Designing a minibinder for a YlbF family regulator

The site on this Anaeromonas YlbF family regulator poses a mixed chemical problem: its helices display greasy side chains among charged and polar ones. A binder has to cover the former without stranding the latter. All structures and outcomes here are model-based predictions, untested by experiment.

Target sequence: MYNNVLDIARKLGKSIQNSEVFNDYLIKEELFYNDKEAVSLQKDIEDKNILQKKAIIDRDTEKINVIKCEIDKLNNKLLENTQYNDYTAAKDKVEKLMKNIDNILEYFTGISGGSGCDNCSGKCGK

Starting binder, 87 residues: MEEYYERIEKVKTLASLYRIAFEAREELSDEEFAELAEALLRARARLRAQGENDPFSSSFSFFFFLFEIAEALENNGKEEILEEYEA

Computed backbone of the complex, before any changes:
Amino acid sequence: MYNNVLDIARKLGKSIQNSEVFNDYLIKEELFYNDKEAVSLQKDIEDKNILQKKAIIDRDTEKINVIKCEIDKLNNKLLENTQYNDYTAAKDKVEKLMKNIDNILEYFTGISGGSGCDNCSGKCGK
Amino acid sequence: MEEYYERIEKVKTLASLYRIAFEAREELSDEEFAELAEALLRARARLRAQGENDPFSSSFSFFFFLFEIAEALENNGKEEILEEYEA
Repeated sequence: MYNNVLDIARKLGKSIQNSEVFNDYLIKEELFYNDKEAVSLQKDIEDKNILQKKAIIDRDTEKINVIKCEIDKLNNKLLENTQYNDYTAAKDKVEKLMKNIDNILEYFTGISGGSGCDNCSGKCGK
Repeated sequence: MEEYYERIEKVKTLASLYRIAFEAREELSDEEFAELAEALLRARARLRAQGENDPFSSSFSFFFFLFEIAEALENNGKEEILEEYEA
């Protein structure tokens, strides 16, 4: 009977939702998506990536290089944006929390959860 | 209920959708949450198709969004809805 295990899993999920890390991520995410400049830059980069995939398929080397330069310029502007930096920092903390949870579960079950190994006997070197 | 449907329709990120689901699960009865479940699943599918970031894709989805939705649907005889969105 695994009802107790599932109840603990629910408590874990609620703890994640109520955590400072998750709440901070939601706040920073909202600030990022309300920053019209940041959202516009992200959209422009996505559009350029689509165009670059087409240029690669067409083997148009000149267009590939031009689009790459345009993407690099847009990325540099995005990396200077405060809301973007705060959002990515908060996202990194959430991802680290989730990876740590995955590592704990892998340690106690011996099952690899798709994010990597966390024991010394594994080939991934953790 | 109508305010939850409106929020789900307007939601722009997976993290915000998961927060809506968490709040709804805490506030609504099991039957009311099960009625909302299809809208939640549809919104998740929409956002994933748009390439929205899922910071909890392996762990959080397991522990809350999909687990709680599946349980509510099964308790209310609506498990066929899950099959539609698992593919």

Mutations are always in the binder, and target residues are labelled as such. Each variant is built on and compared with the template, the best design so far.

1. Binder F22 rests on target K14 and Q17, and F56 on target F22, V94 and M98. Y18 grazes target Q17, and F60 target M98. Would you call Y18N+F22H+F56Y+F60D a predicted gain or loss for binding? Result: Seemingly a large loss, with no reliable docking. A charge at 60, near a greasy surface, is one plausible cause among several.

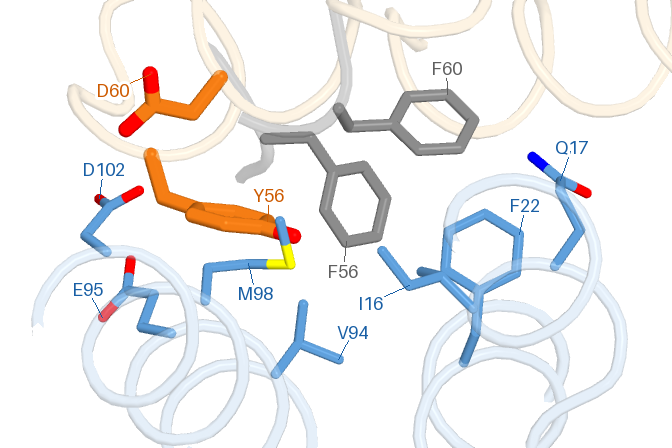
F56Y and F60D on the template's pose near target I16, F22 and M98, with old side chains gray, new ones orange and target residues blue. Here and below, any dashes link polar atoms that lie close in one sampled model; only those that persist from model to model count as bonds in the text.

2. Binder N53 hydrogen-bonds to target Y25 and K91, and F67 lies against target L6 and R10. Does Y18F+N53Q+F56D+F67L leave predicted affinity intact? Result: No, it drops sharply, and no trustworthy complex forms. Aspartate at 56 probably suits the hydrophobic patch poorly, though it is not tested alone.

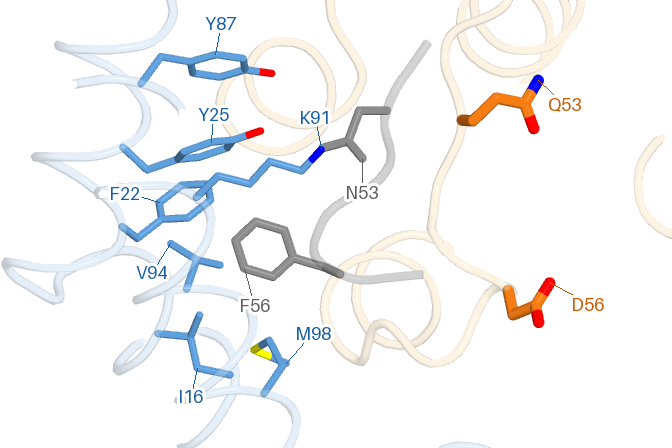
F56D and N53Q on the template's pose near target F22, Y25, K91 and M98.

3. Binder R19 hydrogen-bonds to target N23 and Q17, backbone included, and lies across target F22 and L26. E26 pairs with target K14. Does R19Q+E26S strengthen the modelled hold? Result: No, it gets much weaker, and the placement becomes uncertain. Glutamine likely lacks arginine's reach, while serine cannot form the salt bridge.

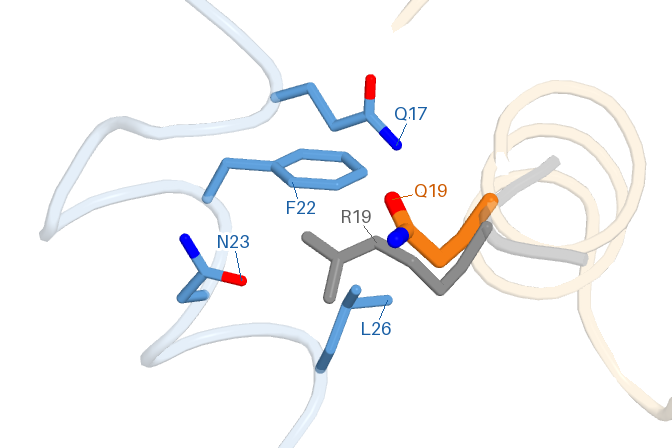
R19Q beside target Q17, F22, N23 and L26.

4. R19 makes both polar and greasy contacts, while F67 covers target L6 and R10. Is R19L+F67Y a predicted improvement? Result: No, a long step backward, without a credible pose. Leucine's side chain cannot hydrogen-bond, and this second setback involving R19 casts suspicion on replacing it.

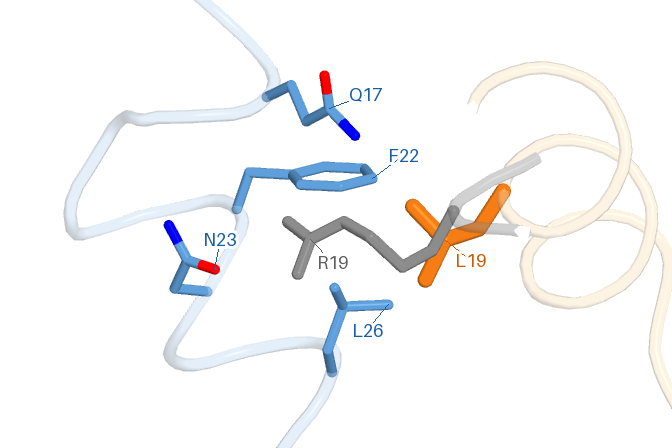
R19L beside target Q17, F22, N23 and L26.

5. Binder P55 touches target Y25, and N53 bonds to target Y25 and K91. What does N53E+P55F do to the computed strength of the complex? Result: Nothing notable, so the template stays. F55 spreads over target Y25, K91, V94 and E95. E53 pairs with target K91 but sits near the like-charged target E95, perhaps cancelling any benefit.

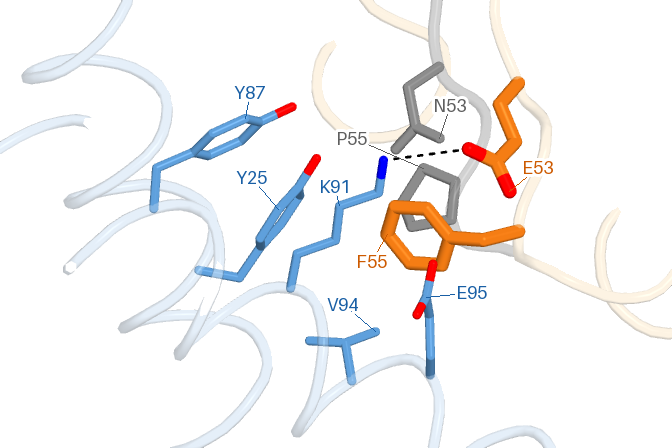
P55F and N53E beside target Y25, K91, V94 and E95.

6. Binder F56 occupies the patch of target F22, V94 and M98, while F64 has no steady partner. Is predicted binding enhanced by F56M+F64Y? Result: Yes, enhanced, and this becomes the template. M56 keeps target F22 and M98, and Y64 settles on target R10 and G13, although N53 loses its earlier hydrogen bonds. The added coverage at 64 may explain the gain, since glycine leaves room for a ring.

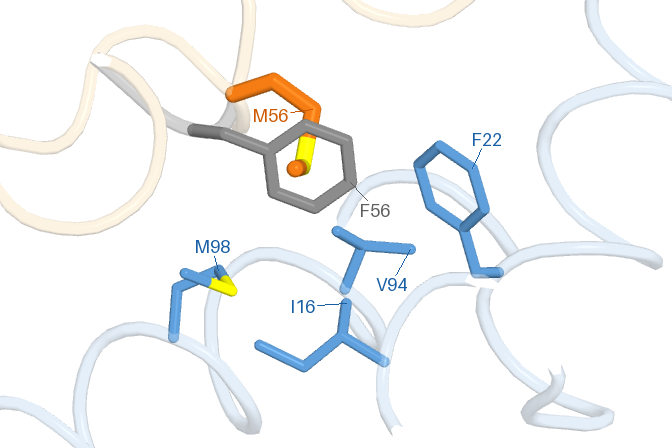
F56M beside target I16, F22, V94 and M98.

7. Binder P55 now contacts target Y25, K91, V94 and E95, while R19, E26 and F67 keep their original partners. Is R19H+E26R+P55D+F67W a gain or a loss for predicted binding? Result: Seemingly a heavy loss, with no dependable pose. Besides removing R19, it may bring like charges together: R26 with target K14, and D55 with target E95.

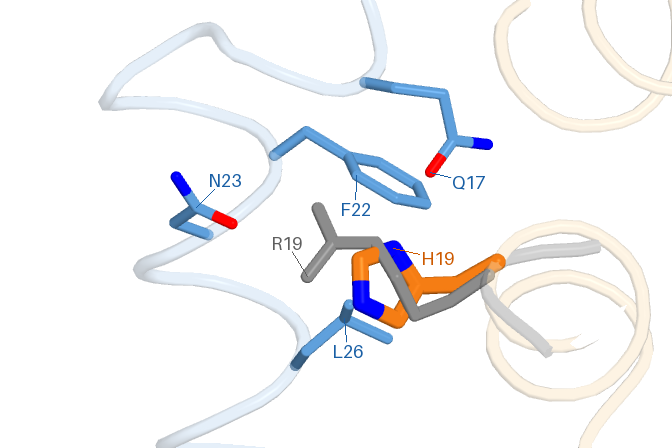
R19H on the template's pose near target Q17, F22, N23 and L26.

8. Binder F60 now nestles among target A9, L12, G13 and I16. S58 brushes target M98 and D102, E71 pairs with target R10, and F22 rests on target K14 and Q17. Does F22K+S58Y+F60I+E71Q preserve predicted affinity? Result: No, it falls steeply, and docking is unreliable. Isoleucine may underfill the space at 60, and K22 may repel target K14.

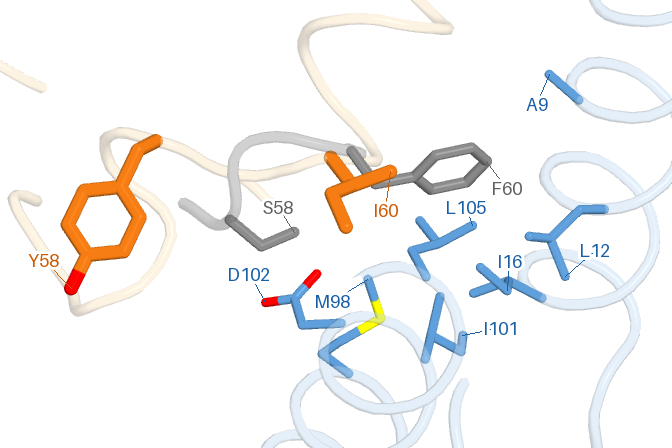
F60I and S58Y on the template's pose near target A9, L12, I16, M98 and D102.

9. Binder K12 and T13 touch target Y33, and T13 also contacts and hydrogen-bonds to target E29. S59 has no steady partner, and S61 skims target M98. Does K12R+T13S+S59P+S61M tighten the modelled hold? Result: Yes, and it becomes the template. R12 keeps target Y33, S13 keeps the hydrogen bond, and M61 reaches target I16 and M98. New hydrogen bonds join S58 to target D102 and Y18 to target Q17, the latter through backbone. M61 plausibly adds hydrophobic burial and P59 may steady the start of its helix, but neither is isolated.

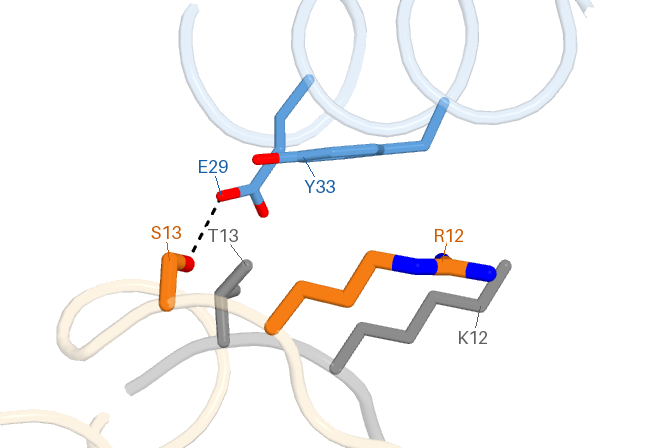
T13S and K12R beside target E29 and Y33.

10. Binder S16 hydrogen-bonds to target E29, E26 pairs with target K14 and E68 with target R10, and S57 has no lasting contact. Does S16D+E26R+S57Y+E68D improve on the template's predicted binding? Result: No, it is far worse, with no convincing pose. D16 and R26 would each face a like charge, a likely source of repulsion.

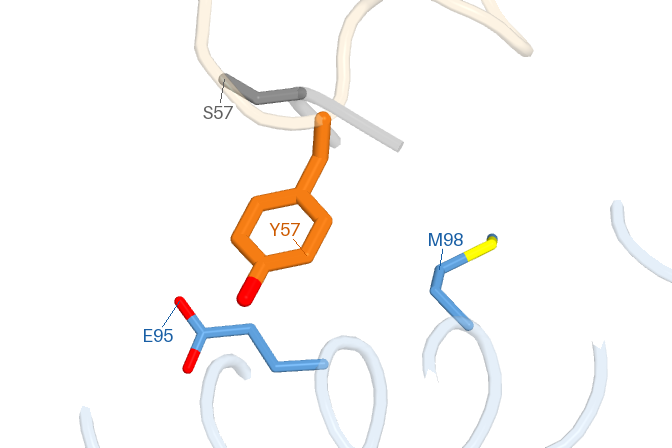
S57Y beside target E95 and M98.

11. Binder Y64 covers target R10 and G13, S16 bonds to target E29, P59 grazes target D102, and F62 has no steady partner. What does S16T+P59R+F62K+Y64F do to the complex's predicted strength? Result: Weakens it. T16 keeps its bond and R59 pairs with target D102, but S58 loses target D102 and M98. F64 trades target R10 for target A9, which F60 loses. The new salt bridge apparently cannot offset these shifts.

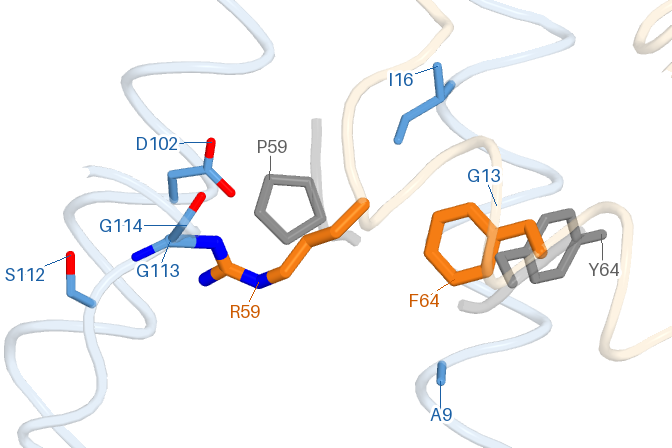
Y64F and P59R beside target A9, G13, D102 and G113.

12. Binder E68 and E71 both form salt bridges with target R10. Is modelled binding enhanced by E68N+E71L? Result: No, essentially unaltered, and the template stays. Both new residues merely brush target R10, and the bridge from E26 to target K14 also disappears. These charge pairs seem to contribute little, perhaps because water competes for them.

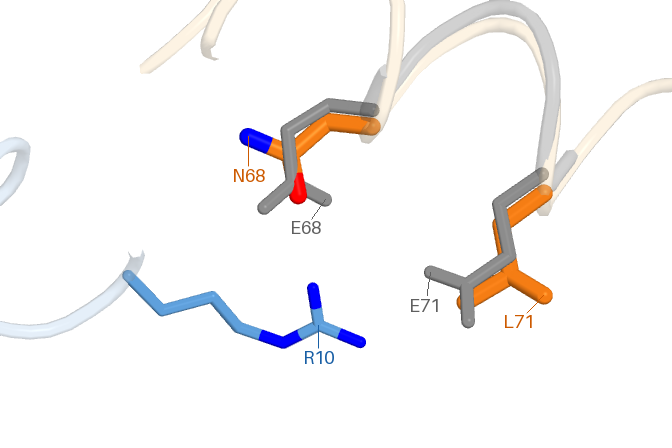
E68N and E71L beside target R10.

13. Binder A15 sits against target F22 and Y25, and binder F22 against target K14 and Q17. Would you expect A15S+F22Y to be a gain or a loss for binding? Result: Seemingly a gain, giving a new template. S15 retains alanine's contacts, Y22 adds packing and a hydrogen bond with target N18, and M56 reaches target I16. The tyrosine hydroxyl is a plausible contributor, despite D54 now lying near the like-charged target E29.

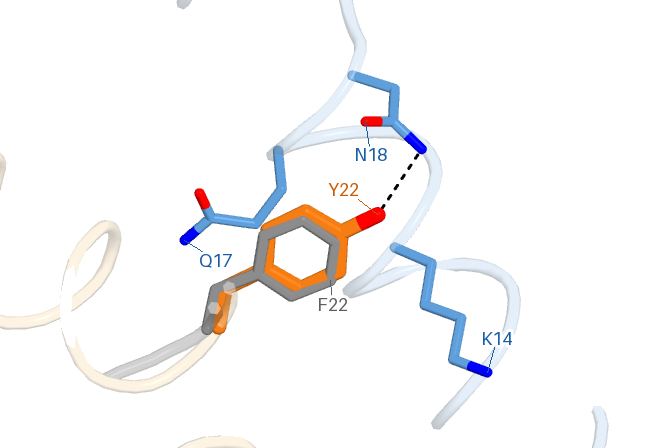
F22Y beside target K14, Q17 and N18.

14. Binder S15 touches target F22 and Y25, and R19 still links target Q17, F22, N23 and L26. Does S15A+R19K leave predicted affinity intact? Result: No, it drops. A15 keeps the same partners, and K19 keeps all but target Q17, while M56 loses target I16. Charge alone seems insufficient at 19: lysine lacks arginine's branched array of hydrogen-bond donors.

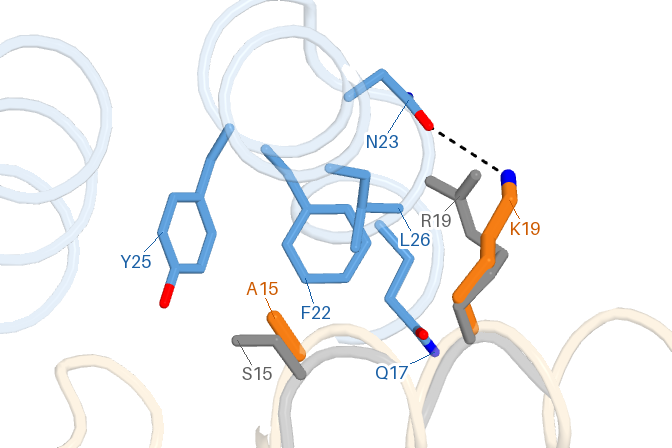
R19K and S15A beside target Q17, F22, N23, Y25 and L26.

15. Binder M56 contacts target I16, F22 and M98, and F67 target L6 and R10. Does M56F+F67L strengthen the computed hold? Result: No, it stays roughly level, and the template is kept. L67 retains both partners. F56 gives up target I16 but adds target Y25, K91, V94 and E95, while N53 loses a backbone hydrogen bond to target K91. Both positions seem to accept more than one hydrophobic shape.

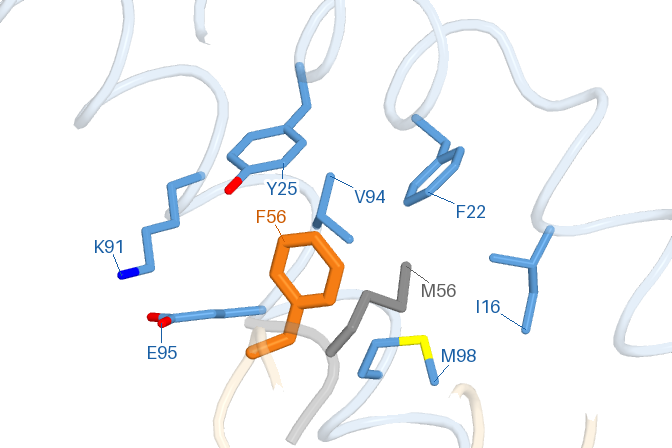
M56F beside target I16, F22, Y25, V94 and M98.

16. Binder Y22 lies along target K14, Q17 and N18, hydrogen-bonding to the last. S58 touches target M98 and bonds to target D102. Is Y22F+S58P an improvement in predicted binding? Result: No, a large step backward. The packing at both positions survives, but both hydrogen bonds go, as does that of Y18 to target Q17. Earlier templates tolerated phenylalanine at 22, so P58 may share the blame, perhaps by constraining the loop.

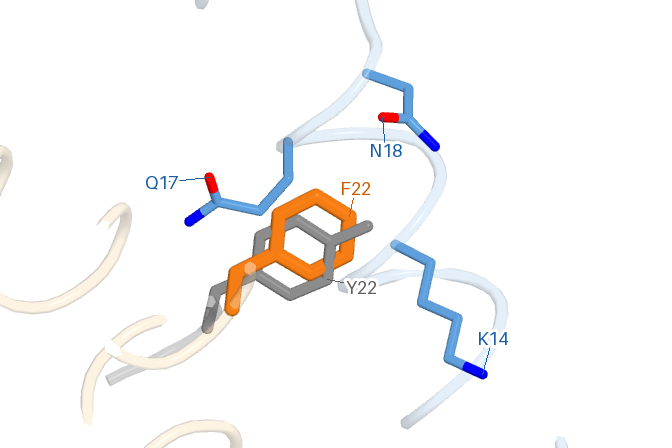
Y22F beside target K14, Q17 and N18.

The best design is variant 13, which carries K12R+T13S+A15S+F22Y+F56M+S59P+S61M+F64Y. It has a confidently modelled interface and is predicted to bind far better than the start.

Final binder: MEEYYERIEKVRSLSSLYRIAYEAREELSDEEFAELAEALLRARARLRAQGENDPMSSPFMFFYFLFEIAEALENNGKEEILEEYEA

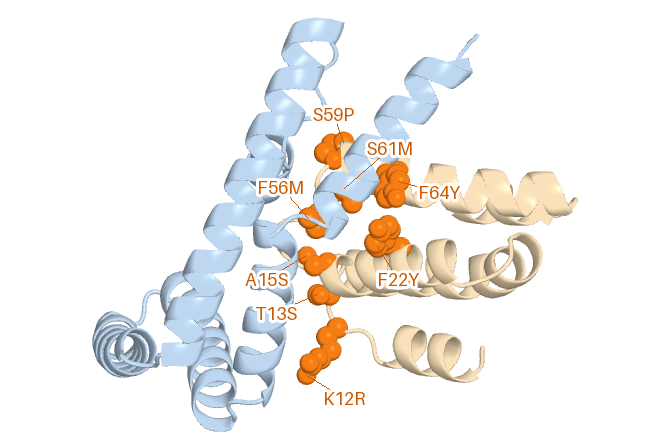
The final complex, target pale blue and binder pale orange, with side chains that differ from the start as orange spheres.

What does this target want? Since mutations came in groups, each preference is an inference. The predictions favor arginine at binder position 19, spanning target Q17, F22, N23 and L26, as every variant replacing it fares worse. They favor a hydrophobic center over target I16 and M98 and their neighbors: methionine or phenylalanine at 56, phenylalanine at 60 and methionine at 61. Around it they favor tyrosine at 22 and 64, with small hydroxyl side chains at 13 and 16 for target E29 and at 58 for target D102. Position 67 appears to accept leucine, and the salt bridges to target R10 look optional. They disfavor acids at 56 or 60, proline at 58, and like charges facing target K14 or E29 from positions 22, 26 and 16.